RsfS is a bacterial ribosomal silencing factor that keeps the two ribosomal subunits from joining. The target here comes from Eubacteriales, and the binder is a nanobody of 117 residues.

Target sequence: MDSKTMAMAAAKALYDRKGEHVDVIHVADMTIIADYMVLASGNSPIQVRALCDDLQEKMAEQGVDCIRLEGYASGRWIVCDYGDLLVHIFHKEEREFYNLERLWSDGGNVERYEG

Starting nanobody: EVQLVESGGGLVQTGGSLRLSCTASGSISSFDAMGWYRQVPGTQYELVAGINFVGSTYYEDSVKGRFTISRDNAKNTLYLQMNSLKPEDTGMYYCAGFSLREIKFSWGQGTQVTVSS

Folding the sequences together gives this model.
Amino acid sequence: MDSKTMAMAAAKALYDRKGEHVDVIHVADMTIIADYMVLASGNSPIQVRALCDDLQEKMAEQGVDCIRLEGYASGRWIVCDYGDLLVHIFHKEEREFYNLERLWSDGGNVERYEG
Amino acid sequence: EVQLVESGGGLVQTGGSLRLSCTASGSISSFDAMGWYRQVPGTQYELVAGINFVGSTYYEDSVKGRFTISRDNAKNTLYLQMNSLKPEDTGMYYCAGFSLREIKFSWGQGTQVTVSS
């Protein structure tokens, strides 16, 4: 599965599980470690972990396994590493604090997933 | 472990300039991006300026045209040139480095900028 297709599958899984502000960022021109990032927010550590669990289940149904998972226990910032795709699931407070999408935005490479 | 140390803050009058420096200790640069955050008293932290691995920059709207982020790879140092300073720029300024895949996030201890009217 190519990196864009993976990114959209991840965005859909997070959106369908009621993740908030699901953004897809094309970062291939800005880093060598990934082609896409997908960001989503949850309102509590429990919801953030549930978003991560559902994401992994939906991706695995399409034959894509998470290579590495970081930050799961805290439920405040989880990174799901799919190689050419990095998925960031934040508690909403951490997302506002880090403002991560601004560091990787060039004004045209961010798309809000809306269904 | 990489440590970040800020310097260059101080008291300056409106319209003045300051240059902030952030020197990384340790040897291995693994940051995918670096940035300057500030905390204005009574507010949340905000990303003021950032620079990623390939040199693309970001600036918060209120500082565009006045602030310039740059880095010197030979000196392992990140800079923030702050011109035409205003009282609303008053705050604690922090240098930060990010390694996205490992959720590696390094902060400096901050340097105070105070702009008097």

The site spans a helical stretch of the target (F97 to W104), neighboring strands (including M37, E70, W77, D81, L86 and H88) and a loop (D29 to I33). Numbering is sequential along each chain and follows no antibody scheme. Structures and effects on binding alike come from a structure prediction model and are presumably reasonable guesses, but none has been measured. Each variant is made from, and compared with, the best design so far, called the working design.

## Variant 1: three swaps in CDR3

With I103F+K104G+F105P, predicted binding is improved. The new phenylalanine keeps isoleucine's contacts with target E70 and W77, trading I78 and V79 for G71. Glycine only grazes target W77, and proline takes over the contact with target Y98. Elsewhere, binder F98 reaches target W77, binder W107 reaches target Y98, and the backbone of binder L100 gains a hydrogen bond to target H88. Glycine and proline may reshape the loop to suit this aromatic surface, though no swap can be credited alone. This becomes the working design.

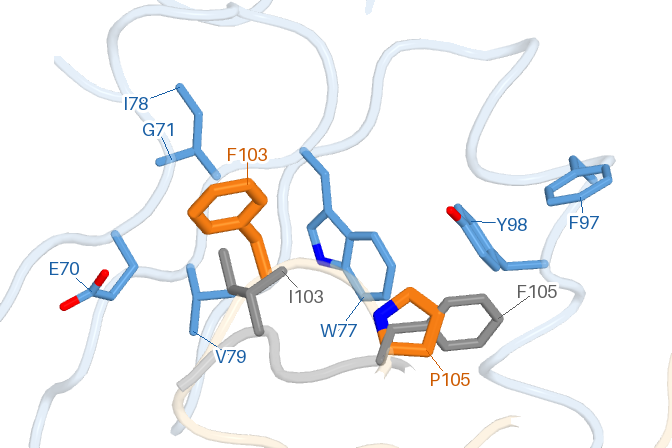
I103F and F105P near target E70, W77 and Y98, with old side chains in gray, new ones in orange and target residues in blue. In every panel, a dashed line is a polar contact in that particular model; the text counts only contacts that most of the models share.

## Variant 2: position 101

R101H is computed to be unfavorable. The CDR3 arginine forms a salt bridge with target D81 and hydrogen bonds to the backbone of target I33 and G83. Histidine still lies against target I33 and L86, but of those polar links keeps only a hydrogen bond to D81. Shorter and mostly uncharged, it probably cannot span the same partners.

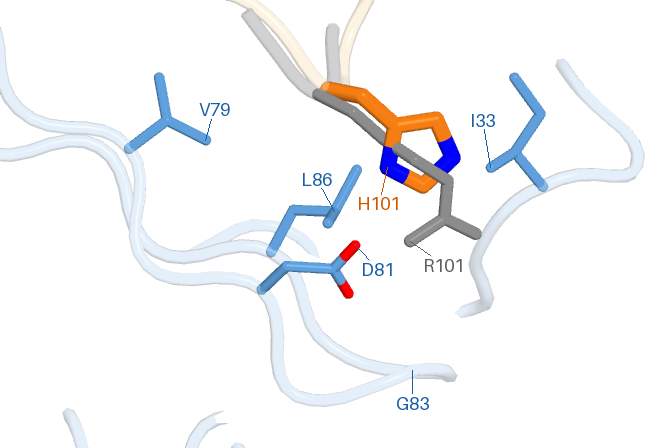
R101H with target I33, D81, G83 and L86.

## Variant 3: position 51

I51A leaves predicted binding essentially unchanged. Either side chain at this CDR2 position only brushes target L103, so there seems little to lose. The working design keeps isoleucine.

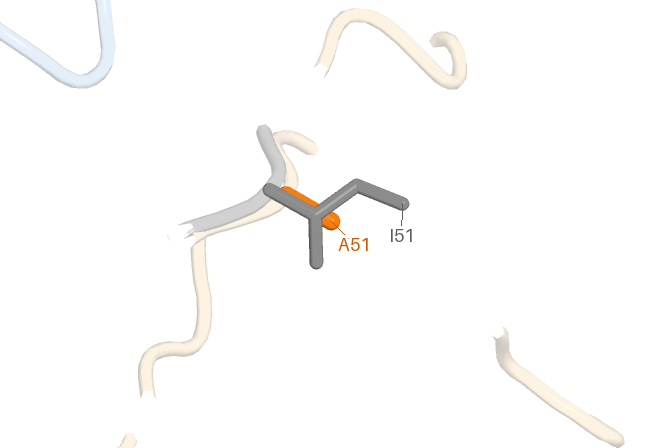
I51A, with no target residue close enough to draw.

## Variant 4: CDR1 and CDR2

A33F+V54L+S56T is far inferior by the score, and the model cannot place the nanobody reliably. In the working design, binder A33 sits against target L103 and W104, while binder V54 rests on target M30 and binder S56 skims it. All three swaps add bulk, and a phenyl ring in alanine's place plausibly crowds the helix.

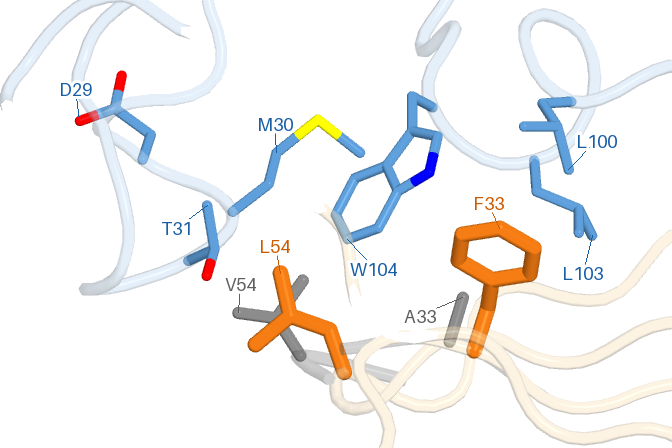
A33F and V54L near target M30, L103 and W104.

## Variant 5: CDR2 and CDR3

F53S+L100R+G104L reduces predicted binding. Binder L100 lies among target I33, M37 and W104; arginine keeps only I33 and loses the backbone bond to target H88. Binder R101 also loses its bond to target I33. The new serine remains peripheral, and the new leucine meets target W77. A charge in a nonpolar pocket is a likely cause, though it is not isolated here.

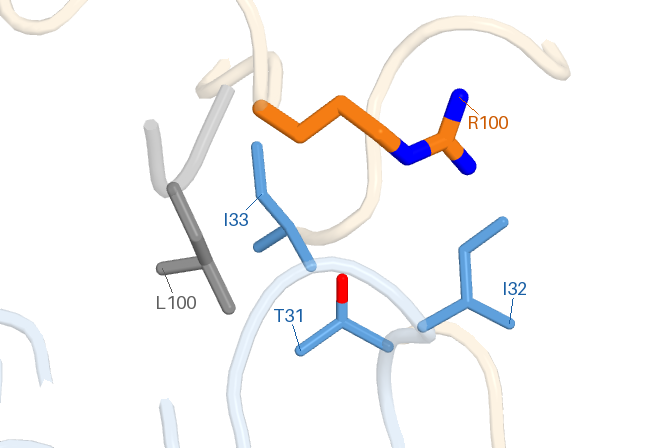
L100R near target T31, I32 and I33, with the old binder laid onto the new pose.

## Variant 6: position 100

L100I is inferior by the score. Isoleucine retains leucine's partners and adds target L86, but binder R101 loses its bond to target G83 and binder N52 leaves target W104. Branching next to the backbone may shift the loop enough to disturb other contacts.

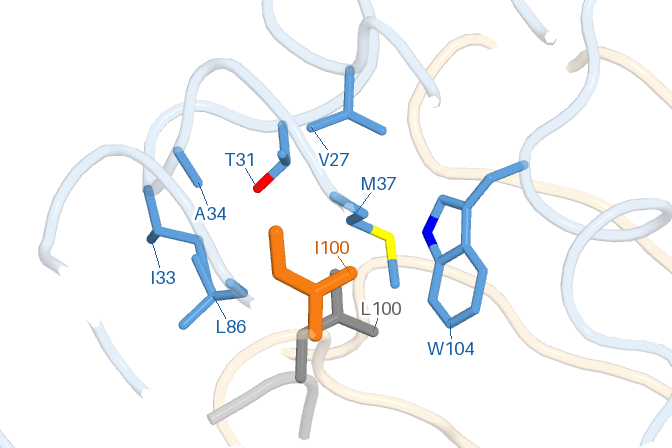
L100I among target I33, M37, L86 and W104.

## Variant 7: position 99

S99R is computed to be favorable. Neither serine nor arginine at this CDR3 position touches the target consistently, and the only new contact is between binder L100 and target L86. The contacts do not really explain the gain. The swap joins the working design.

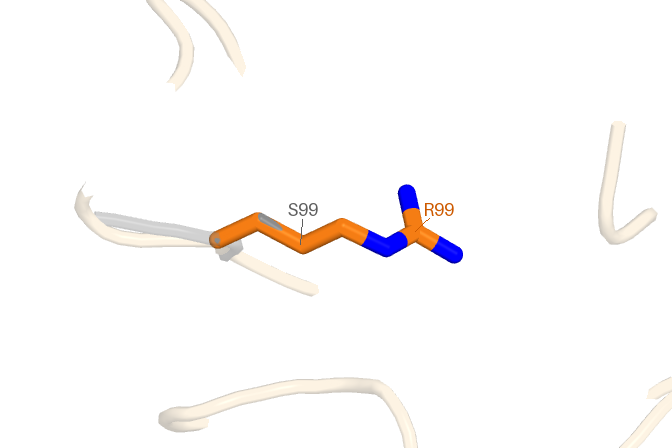
S99R, with no target residue near enough to be shown.

## Variant 8: positions 98, 101 and 103

Under F98L+R101K+F103Y, predicted binding is reduced. Binder F98 nestles among target W77, Y98, L100 and L103, a cluster that the smaller leucine hardly reaches. Lysine preserves the salt bridge to target D81 but neither backbone hydrogen bond, while tyrosine keeps the partners of binder F103. Either of the first two swaps could account for the loss.

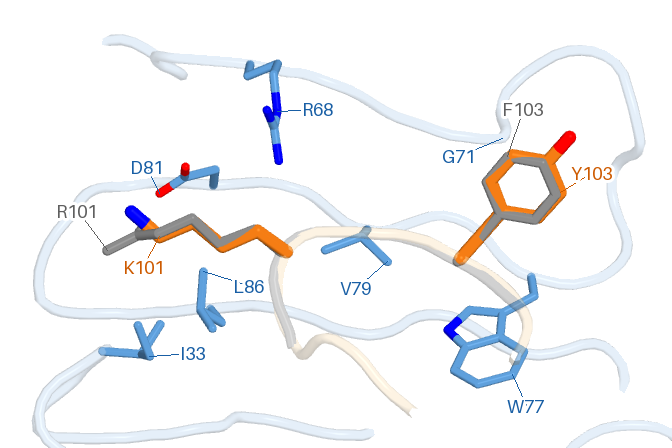
R101K and F103Y with target I33, G71, W77, D81 and L86.

## Variant 9: all three CDRs

D32Y+Y58Q+E102V is computed to be strongly unfavorable. Tyrosine keeps aspartate's contact with target W104, glutamine touches target L103 as well as R102, and valine remains marginal. Binder L100 loses target W104 and gains I33. Removing an aromatic ring from beside target R102 may matter, but these modest changes leave so large a drop unexplained.

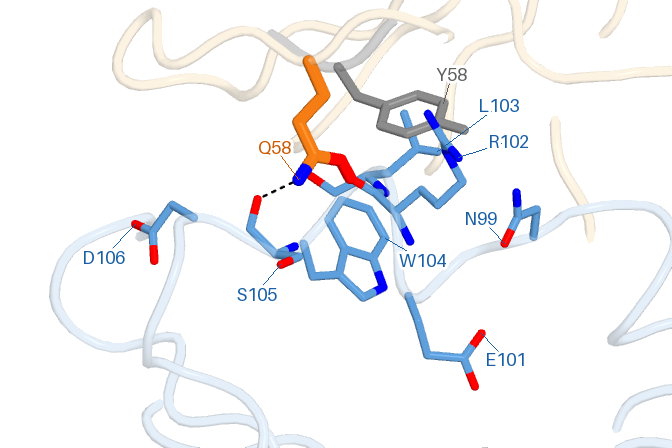
Y58Q near target R102, L103 and W104.

## Variant 10: position 33

A33G improves predicted binding. Without the methyl group, this CDR1 residue only lightly touches target L103 and W104. Binder L100 exchanges target L86 for I33, and binder R101 no longer presses against I33. Extra room or backbone freedom may let the nanobody settle against the helix, consistent with the poor showing of the variant containing A33F. The working design takes the glycine.

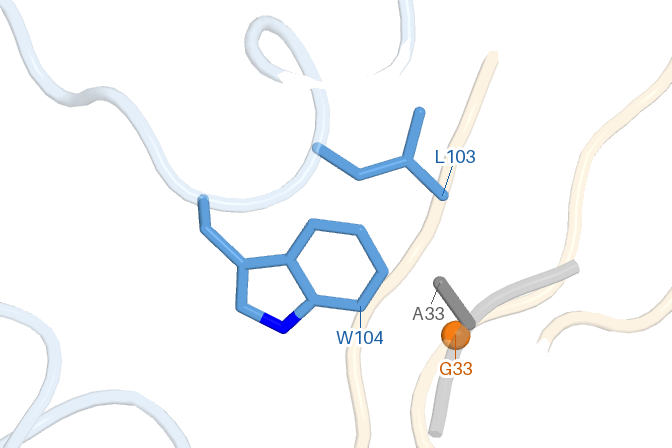
A33G beside target L103 and W104.

## Variant 11: position 100 again

L100V is unfavorable in the computation. Valine keeps target I33, M37 and W104 and the backbone bond to H88, and adds L86, so the contacts alone do not explain the result. Like isoleucine, it branches next to the backbone, which suggests that leucine's shape matters as well as its nonpolar character.

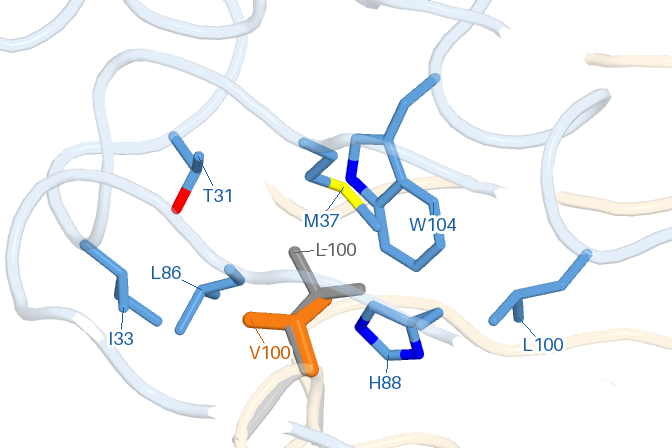
L100V with target I33, M37, L86, H88 and W104.

## Variant 12: positions 53, 100 and 103

F53H+L100V+F103Y is inferior by the score. Histidine gains a hydrogen bond to target T31 and touches I33, and tyrosine again matches phenylalanine's contacts. However, valine now misses target M37, and binder V54 leaves target M30. L100V is unfavorable alone, and its companions do not rescue it.

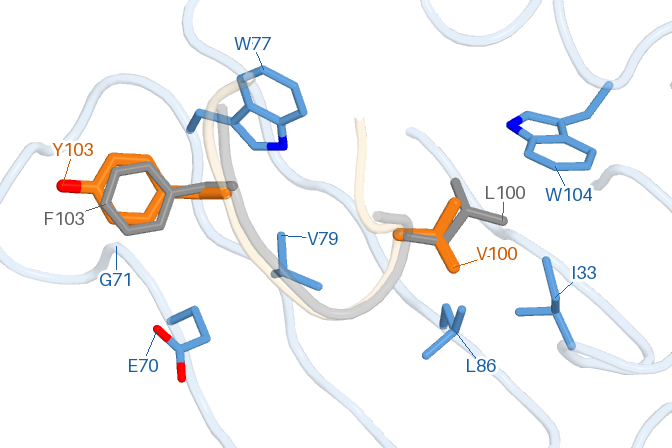
L100V and F103Y with target I33, E70, W77, L86 and W104.

## Variant 13: aspartate at 100

L100D sharply reduces predicted binding. Aspartate touches target M37, L86 and W104 but loses I33 and the backbone bond to H88. Burying a carboxylate among nonpolar side chains strips it of water without supplying a counter-charge, which probably explains the greater loss than with valine or isoleucine.

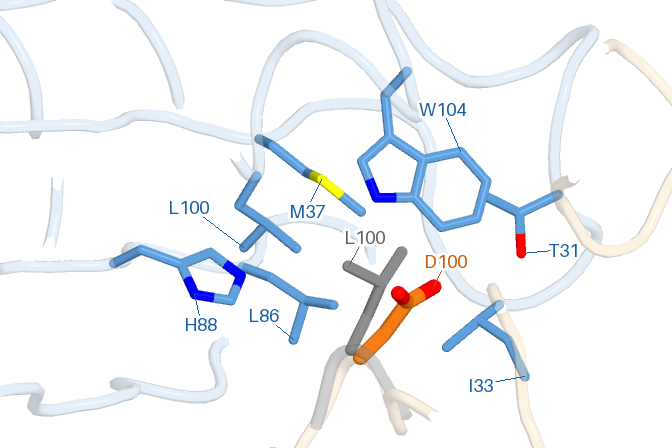
L100D amid target I33, M37, L86, H88 and W104.

## Variant 14: position 98

F98K is computed to be highly unfavorable. Lysine reaches target W77, L100 and W104 but gives up Y98 and L103, and framework residue L47 of the binder loses target N99. A flexible, charged chain appears to be a poor substitute for a broad ring in this hydrophobic cluster.

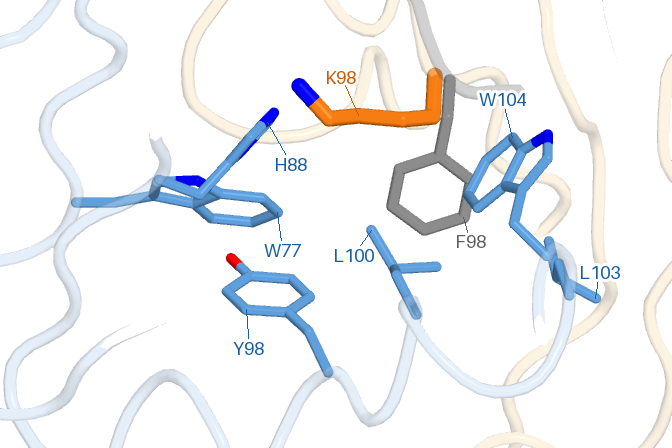
F98K among target W77, Y98, L100, L103 and W104.

## Variant 15: positions 32, 101 and 104

D32K+R101H+G104Y greatly reduces predicted binding, and no dependable complex emerges. Binder D32 and G104 previously made only glancing contacts, whereas binder R101 held target D81, I33 and G83. R101H is already unfavorable alone; the charge reversal or the ring replacing glycine may compound it.

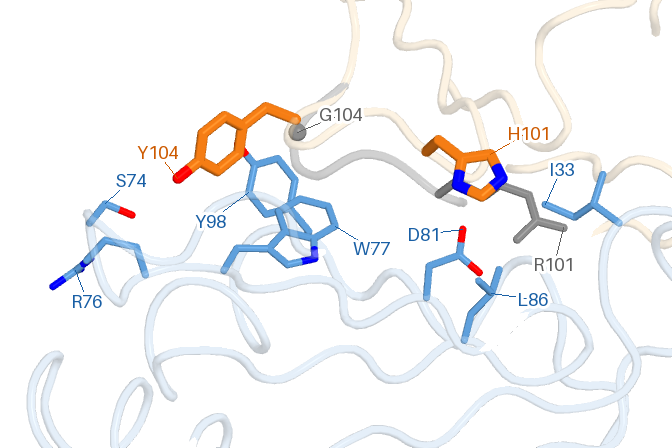
R101H and G104Y near target I33, W77 and D81, with the variant laid onto the earlier design's pose.

## Variant 16: position 102

With E102V, predicted binding is about the same. Glutamate in CDR3 scarcely meets target V79, while valine rests against target E70. The swap is not kept, but its neutrality points to D32Y, Y58Q or their combination as the likelier trouble in variant 9.

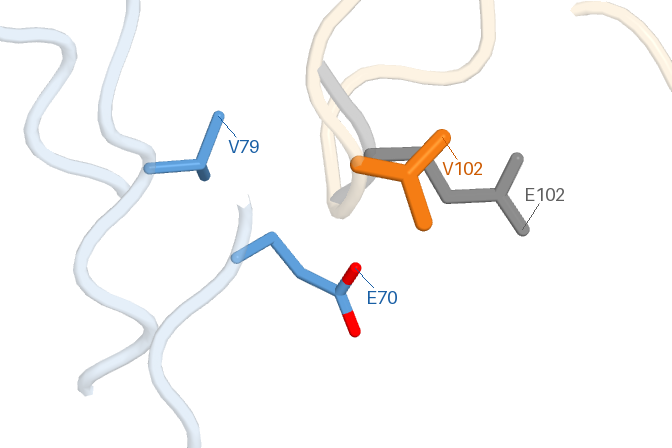
E102V with target E70 and V79.

## Variant 17: positions 32, 52 and 53

D32S+N52D+F53Y is markedly inferior by the score. Serine touches target W104 and tyrosine target I32, but aspartate loses the hydrogen bond from binder N52 to the backbone of target L103. Binder L47 also leaves target N99. Aspartate lacks asparagine's hydrogen-bond donor, a plausible cause that no single swap confirms.

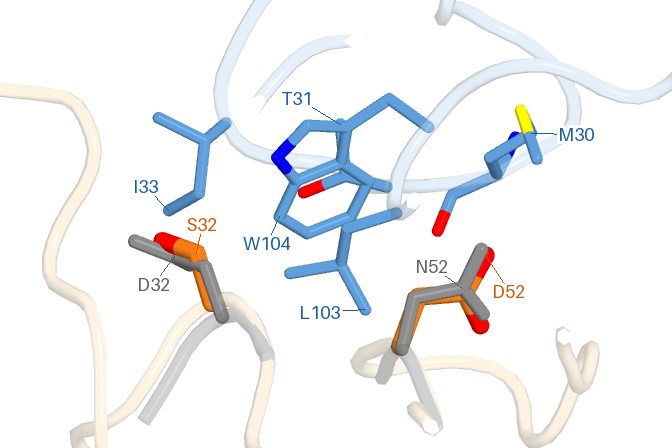
N52D and D32S near target M30, T31, L103 and W104.

## What the target wants

The best design is variant 10, which carries A33G+S99R+I103F+K104G+F105P. It is far superior to the start by the score, although its predicted interface is only moderately confident.

Final nanobody: EVQLVESGGGLVQTGGSLRLSCTASGSISSFDGMGWYRQVPGTQYELVAGINFVGSTYYEDSVKGRFTISRDNAKNTLYLQMNSLKPEDTGMYYCAGFRLREFGPSWGQGTQVTVSS

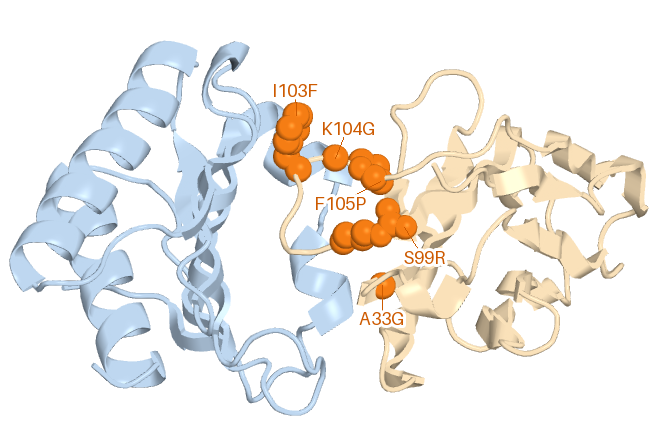
The final complex, with the target in pale blue, the binder in pale orange and side chains that differ from the start as orange spheres.

The predictions favor an interface carried mainly by CDR3. They call for phenylalanine at binder 98, within target W77, Y98, L100 and L103; leucine at binder 100, against target I33, M37 and W104; and arginine at binder 101, linking target D81 with the backbone of I33 and G83. Binder F103, G104 and P105 are favored as a set near target W77 and Y98, and R99 is favored without any clear contact.

Outside CDR3, the predictions prefer glycine at binder 33, facing the helix. Binder N52, V54 and Y58 meet target L103 and W104, M30, and R102, respectively, and seem worth keeping, though none is changed alone. The untested framework residues Y37, Y45, L47 and W107 cover target F97, Y98 and N99. Binder positions 51 and 102 tolerate the single swaps tried.

The models argue most strongly against charge at binder 98 or 100. They also disfavor valine or isoleucine at 100, histidine at 101 and, more tentatively, bulk at 33.